The starting design was a nanobody (VHH) of 119 residues, directed against an archaeal RmlD-like substrate binding domain-containing protein.

Target sequence: MEPLLQIEKIDVYSPNGNGPINYWVQEIIEGRMPELDKEIHYWVHVRDVERAVETLQTNNIAGVFSLSGRRAWNQQMVLDEITRLWLRFQNAVHGTHTAESLSDIPSPAAFQVEEEHIRPNLAPLHEALVNCGTDGWRPLIAMRVGLMECIAAELENTSK

Starting binder sequence: EVQLLESGGGLVQPGGSLRLSCAASGRGFGFAAMAWFRQAPGKERELVSEITFRGRIKYADSVKGRFTISRDNSKNTLYLQMNSLKPEDTAVYYCNARRLIGLRFEDYWGQGTLVTVSS

The two are predicted to dock like this:
Amino acid sequence: MEPLLQIEKIDVYSPNGNGPINYWVQEIIEGRMPELDKEIHYWVHVRDVERAVETLQTNNIAGVFSLSGRRAWNQQMVLDEITRLWLRFQNAVHGTHTAESLSDIPSPAAFQVEEEHIRPNLAPLHEALVNCGTDGWRPLIAMRVGLMECIAAELENTSK
Amino acid sequence: EVQLLESGGGLVQPGGSLRLSCAASGRGFGFAAMAWFRQAPGKERELVSEITFRGRIKYADSVKGRFTISRDNSKNTLYLQMNSLKPEDTAVYYCNARRLIGLRFEDYWGQGTLVTVSS
Repeated sequence: MEPLLQIEKIDVYSPNGNGPINYWVQEIIEGRMPELDKEIHYWVHVRDVERAVETLQTNNIAGVFSLSGRRAWNQQMVLDEITRLWLRFQNAVHGTHTAESLSDIPSPAAFQVEEEHIRPNLAPLHEALVNCGTDGWRPLIAMRVGLMECIAAELENTSK
Repeated sequence: EVQLLESGGGLVQPGGSLRLSCAASGRGFGFAAMAWFRQAPGKERELVSEITFRGRIKYADSVKGRFTISRDNSKNTLYLQMNSLKPEDTAVYYCNARRLIGLRFEDYWGQGTLVTVSS
């Protein structure tokens, strides 16, 4: 039996996952800097992926699609944001900030990665989602929000 | 303005025990990774043991089973219990704290305490 819908999921991260972002969060919280790499990724939050897949399935869409985030990220950009969020958490513990103070951090502006990289072809996915009656492929969860969730998940995990 | 002060070093016979302490002053130690390093004459400083803010512990292979690291955050104090001491454990032992300052980790060091194991 051949599948009617095939989706190549690229650079998906999850707060409760075991991927590179989860490892980087763990290292920074433990007081270590992760080993540096030069990889370029198009990170996308798992909930955005799940929403898109559900839409395609509900509408009986067939075909082969690549699914990733729309923005290029290098490791340093992600590490800087994790570190900034972690520092703000530490300061909030020592200050009078509420739990909501961690959410007041502005989302970073998108910037262009200067390194050579190959963008995933997201046009077929976008068109398929438009044909389903949506605004196309539009990830809704900002990296900062997703990283705050990863930090929270790591802090709840007191074993391992 | 972080200060680390080691104590508990001294002269001991092989097979003996010592307990090192490191008193930390200044703010923000609850989230620091803390460690003991040692430096024998003519050798590079080496990690002996590390304990993170969440209590994850590492030991150098040469001290596993003989040394125990612990920390008491209510007293801002790091400990190293050293048992079954050998002459090769002779070194100056340094307390280390690694804190996040801005977007970079920075190391803070104590002055060291001498441990001599001599038969």

Residues are numbered sequentially along each chain, not by an antibody convention. All structures and outcomes were computed rather than measured, with each mutation's effect inferred from the predicted interface.

The binder reached the target with all three CDRs. In CDR1, Phe31 lay against a helical surface formed by target Trp86, Phe89, Gln90, Val93 and His94. CDR2 gathered around target Glu30, which took a hydrogen bond from binder Thr52 and formed salt bridges with Arg54 and Arg56. Binder Glu50 paired with target Arg32, and binder Phe53 rested against target Ile29 and Trp86.

In CDR3, Leu100 met target Thr83 and Leu87, while Leu103 met Thr83 and Arg84. Binder Arg98 hydrogen-bonded to the backbone of target Gly31, and binder Phe105 covered target Ile28 and the loop residues Gly31, Arg32 and Met33. This design was the first incumbent, meaning the best design so far, on which each trial was built and against which it was compared.

## Trial 1: Arg54 and Arg56

The CDR2 pair R54E/R56K ranked far lower than the incumbent. Both arginines had formed salt bridges with target Glu30, and Arg54 had also paired with target Glu154 and hydrogen-bonded to the backbone of Asn157. The variant could not be placed reliably on the target, so its new contacts were unknown. Lysine kept the positive charge at 56, whereas glutamate at 54 would bring a negative charge into an acidic site. Repulsion was a plausible cause, although the mutations were not tested separately.

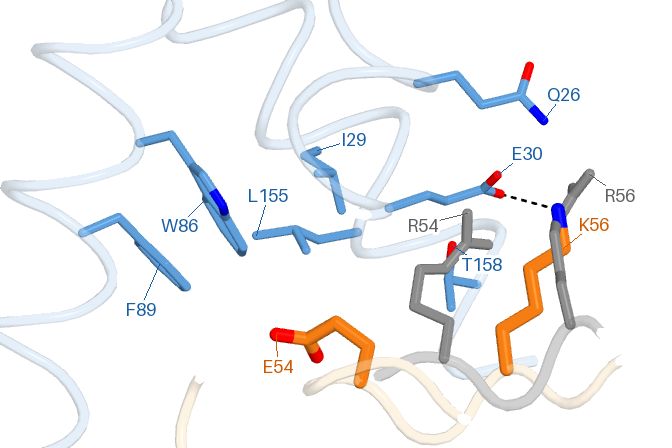
R54E/R56K near target Ile29, Glu30 and Thr158, with old side chains in gray, new ones in orange and target residues in blue. The close-ups each come from a single predicted structure, whose polar contacts are dashed; the discussion ignores those that don't recur across predictions.

## Trial 2: Arg54 and Leu103

Combining R54N/L103Y also gave a far lower ranking. Binder Arg54 had lain along target Glu30, and Leu103 in CDR3 had rested against target Thr83 and Arg84. No dependable arrangement of the new complex emerged. Asparagine is short and polar, and may have supplied neither the charge nor the nonpolar surface of arginine. The rigid ring of tyrosine may also have been too large for the leucine's place. Either mutation could have been responsible.

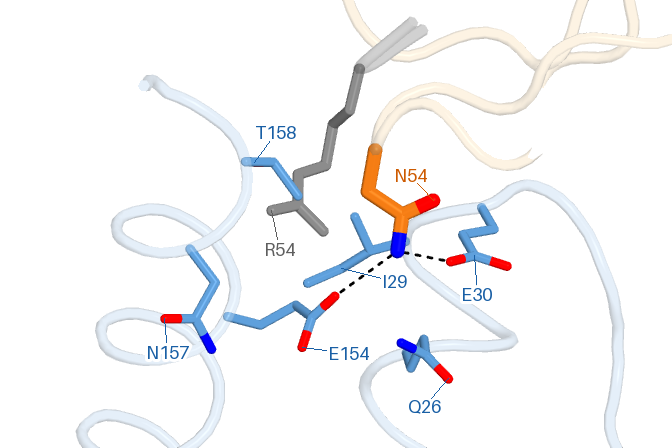
R54N beside target Ile29, Glu30, Glu154 and Thr158.

## Trial 3: Glu50 and Leu100

With E50L/L100K, the design ranked far below the incumbent. Binder Glu50 had made a salt bridge with target Arg32, and binder Leu100 had sat against target Thr83 and Leu87. The prediction left the variant's position uncertain. Leucine at 50 could not keep the ion pair, but the loss could equally have come from lysine at 100, whose charged tip would be costly to bury against a nonpolar part of the helix.

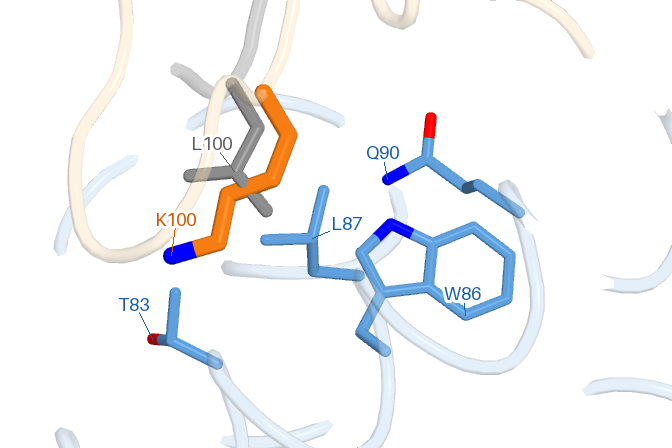
L100K, laid onto the earlier design's pose, with target Thr83, Trp86, Leu87 and Gln90.

## Trial 4: Phe31 and Ala33

F31V/A33Q, both in CDR1, ranked far lower. The ring of binder Phe31 had spread across the target helix from Trp86 to His94, while binder Ala33 had only grazed target Glu30. The variant found no well-defined seat. Valine probably covered too little of the broad patch, and glutamine may have crowded the space near Glu30.

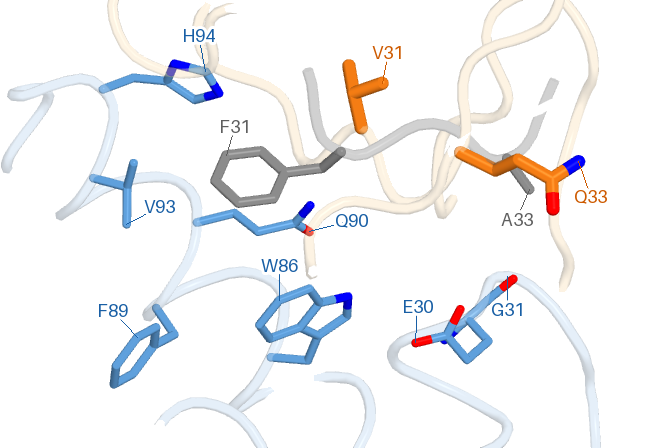
F31V/A33Q with target Glu30, Trp86, Phe89, Gln90 and Val93.

## Trial 5: Phe31 and Arg98

The ranking for F31I/R98V was far lower as well. Binder Phe31 had met the aromatic side chains of target Trp86 and Phe89, and binder Arg98 had hydrogen-bonded to the backbone of target Gly31. New contacts could not be assigned with confidence. Isoleucine is hydrophobic but lacks a flat ring, and a valine side chain cannot donate a hydrogen bond. Shape at 31, polar bonding at 98, or both may have mattered.

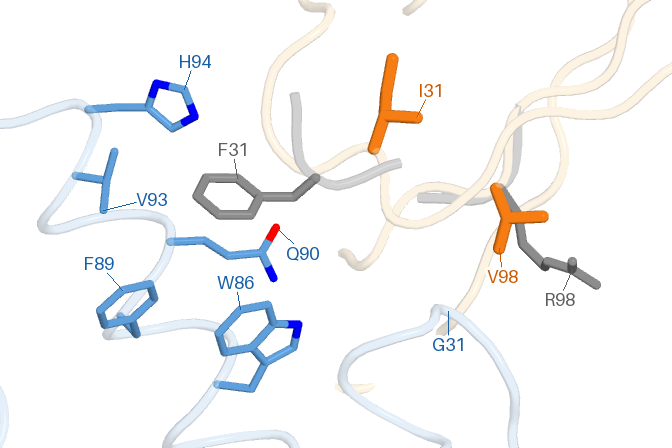
F31I/R98V, laid onto the earlier design's pose, with target Gly31, Trp86, Phe89 and Val93.

## Trial 6: Ala33 and Phe105

A33T/F105E placed far lower than the incumbent. Binder Ala33 had been marginal to the interface, whereas Phe105 in CDR3 had covered target Ile28, Gly31, Arg32 and Met33. The variant's docking was unresolved. Glutamate might seem a natural partner for target Arg32, but it would give up the ring's nonpolar contact with Ile28 and Met33. This was a likely cost, though the added bulk of threonine at 33 could have contributed.

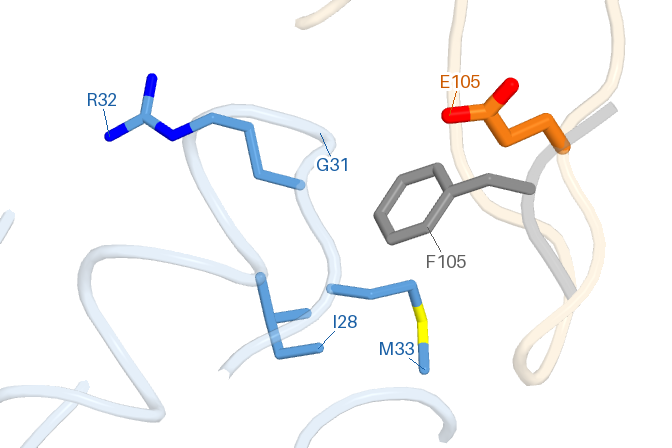
F105E beside target Ile28, Gly31, Arg32 and Met33.

## Trial 7: Phe105

The single mutation F105L ranked far lower. Binder Phe105 had lain over target Ile28 and the adjoining loop, and with leucine there the complex was no longer predicted with any assurance. Because nothing else changed, the loss belonged to this position. Hydrophobicity alone appeared insufficient, suggesting that the site favored the size and flat face of a ring, which can lie closely over a glycine and alongside an arginine.

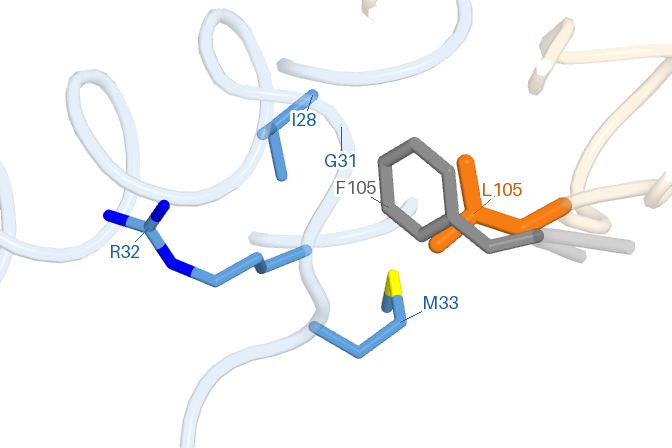
F105L with target Ile28, Gly31, Arg32 and Met33.

## Trial 8: Arg56

R56F ranked about level with the incumbent and was not kept. The salt bridge from binder Arg56 to target Glu30 gave way to packing between the new ring and the same glutamate. Elsewhere, binder Arg27 gained contact with target Thr96, and binder Glu50 lost its salt bridge with target Arg32. Neither ion pair seemed essential, although the new contacts may have offset their loss.

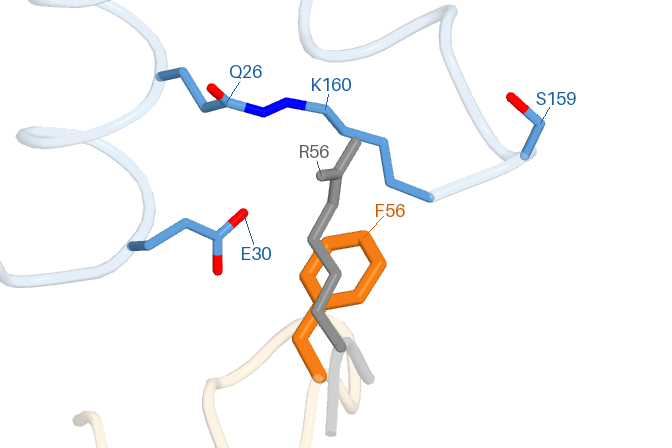
R56F near target Gln26, Glu30, Ser159 and Lys160.

## Trial 9: Phe31 and Phe53

A far lower ranking followed F31Y/F53L. Both binder phenylalanines had touched target Trp86, with Phe31 extending along that helix and Phe53 reaching target Ile29. The variant had no trustworthy placement. Tyrosine preserved the ring at 31 but added a hydroxyl that may have lacked room or a partner, while leucine reduced the surface offered at 53. The trial could not distinguish these explanations.

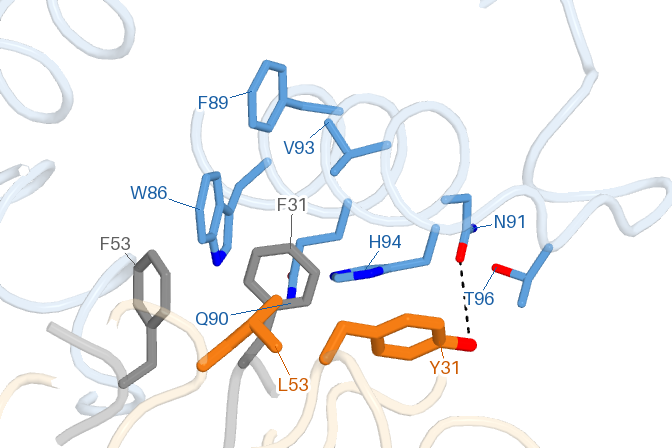
F31Y/F53L with target Trp86, Phe89, Gln90, Val93 and His94.

## Trial 10: Arg56

R56N ranked higher and became the incumbent. Binder Asn56 made a hydrogen bond to target Glu30 in place of the arginine's salt bridge. The pairing of binder Glu50 with target Arg32 again disappeared, reinforcing the view that it was dispensable. A short amide may have engaged Glu30 with less loss of flexibility than a long arginine, while providing a hydrogen bond that phenylalanine could not. Positive charge was evidently not required at 56.

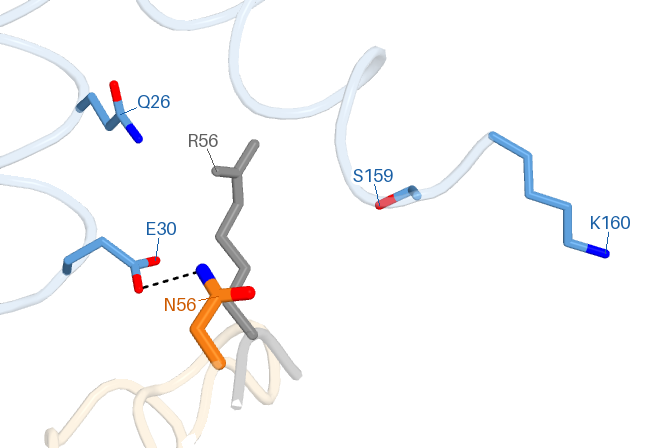
R56N near target Gln26, Glu30, Ser159 and Lys160.

## Trial 11: Asn56 and Lys58

Against the new incumbent, N56D/K58N ranked far lower. Binder Asn56 had hydrogen-bonded to target Glu30, while binder Lys58 had sat near the similarly positive target Arg32. The variant's contacts could not be established. Removing the lysine might have eased repulsion, but aspartate at 56 would replace a hydrogen-bond donor with a negative charge facing Glu30. That seemed the likelier problem, though neither mutation was isolated.

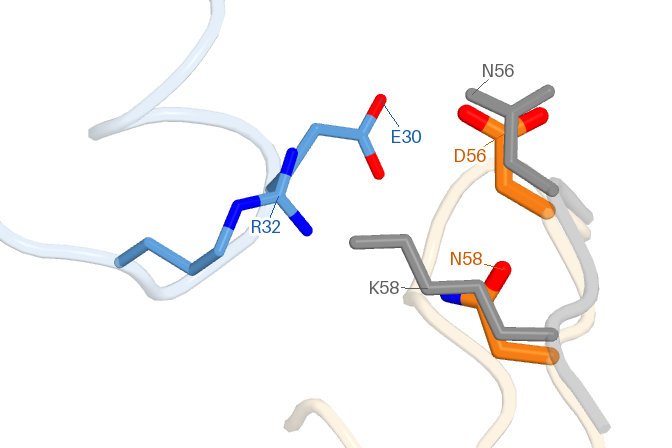
N56D/K58N with target Glu30 and Arg32.

## Trial 12: Phe29 and Arg54

F29I/R54L ranked higher, and both mutations were carried forward. Binder position 29, in CDR1, made no consistent contact with the target before or after. In the incumbent, binder Arg54 had rested against target Ile29, Glu30, Glu154 and Thr158, forming salt bridges with the glutamates. Leu54 gave up those bridges but kept the packing against Ile29, Glu30 and Thr158, and a backbone hydrogen bond now linked it to Glu30.

Considered with the glutamate and asparagine variants, this suggested that nonpolar surface at 54 mattered more than charge, and that arginine had served partly through its aliphatic stem. An indirect contribution from F29I remained possible.

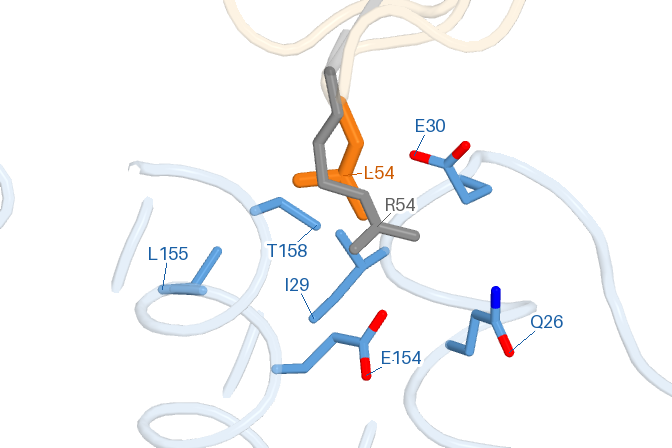
R54L among target Ile29, Glu30, Glu154 and Thr158.

## Trial 13: Ala33 and Phe105

The incumbent ranked far higher than its A33N/F105N variant. Binder Ala33 had lightly brushed target Glu30, and binder Phe105 had covered target Ile28 through the neighboring loop. The mutated binder settled into no reliable orientation. A small polar amide at 105 would leave much of that surface uncovered, consistent with the results for glutamate and leucine. Position 33 was only ever changed alongside a contacting phenylalanine, so its own tolerance remained unknown.

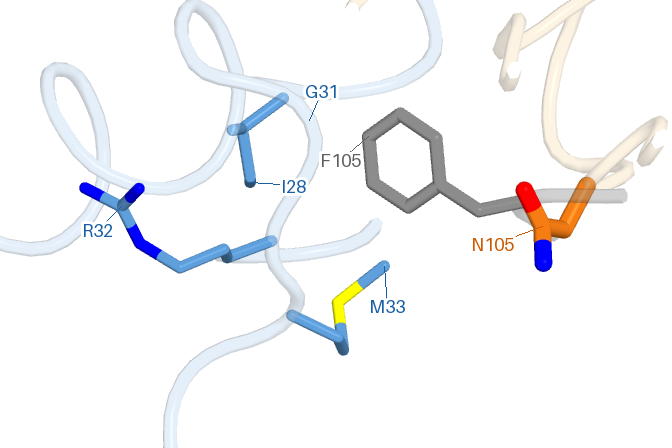
F105N, laid onto the earlier design's pose, with target Ile28, Gly31, Arg32 and Met33.

## Trial 14: Gly30 and Ile101

With G30M/I101V, the design ranked higher and replaced the incumbent. Neither binder position, 30 in CDR1 or 101 in CDR3, touched the target consistently before or after, so the contacts did not explain the gain. Replacing glycine may have restrained the loop carrying binder Phe31, and valine may have subtly adjusted the loop beside Leu100, but both ideas were conjecture.

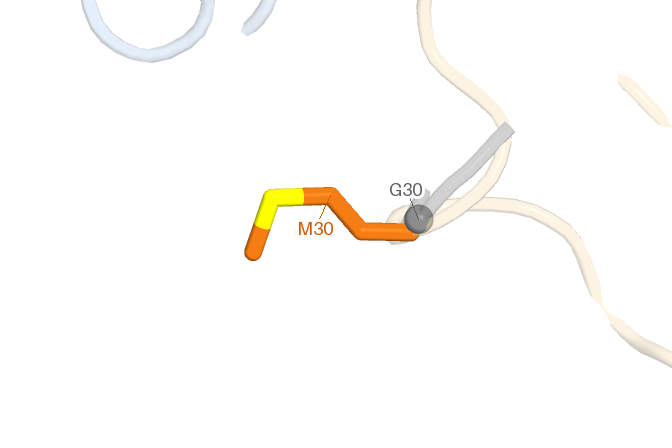
G30M on the binder, with no target residue close enough to be drawn.

## Trial 15: Thr52 and Leu100

T52I/L100G ranked far lower than the incumbent. Binder Thr52 had both touched and hydrogen-bonded to target Glu30, and binder Leu100 had lain against target Thr83 and Leu87. The prediction gave no firm position for the variant. Isoleucine lacks the threonine hydroxyl, while glycine removes the leucine side chain and could loosen CDR3. Either loss could have accounted for the result.

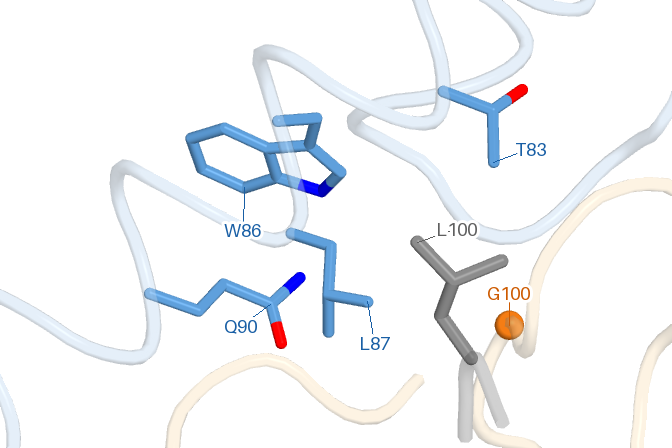
L100G, laid onto the earlier design's pose, with target Thr83, Trp86, Leu87 and Gln90.

## The resulting design and the target's preferences

The best design came from trial 14 and carried F29I/G30M/R54L/R56N/I101V. It ranked far higher than the start, although its predicted interface was only moderately confident and actual binding remained unknown.

Final binder sequence: EVQLLESGGGLVQPGGSLRLSCAASGRGIMFAAMAWFRQAPGKERELVSEITFLGNIKYADSVKGRFTISRDNSKNTLYLQMNSLKPEDTAVYYCNARRLVGLRFEDYWGQGTLVTVSS

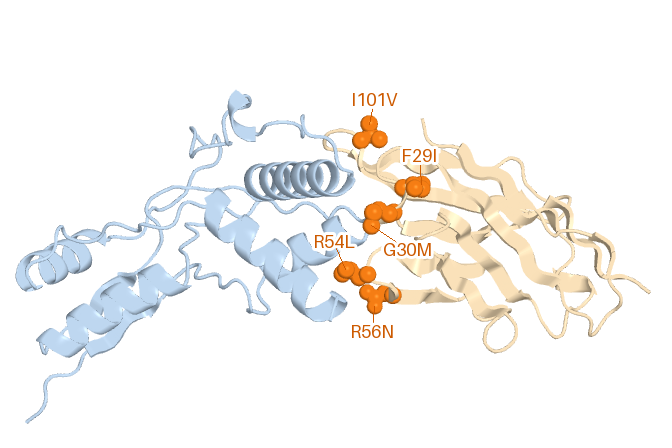
The whole final complex, with the target in pale blue, the binder in pale orange and the side chains that differ from the start as orange spheres.

The predictions favored a binder with phenylalanine at 105, over target Ile28 and the Gly31 to Met33 loop, where even leucine was insufficient. The interface also rested on binder Phe31 and Phe53 against target Trp86, on Leu100 and Leu103 along the helix around target Thr83, and on Arg98 bonding to the backbone of target Gly31. Evidence for retaining these came only from paired mutations.

Around target Glu30, the favored binder residues were neutral: hydrogen-bonding threonine at 52 and asparagine at 56, with leucine at 54 also meeting target Ile29 and Thr158. The starting salt bridges appeared expendable. The predictions argued against acidic residues facing Glu30, against shrinking the contacting phenylalanines, and against a charged or absent side chain at binder position 100.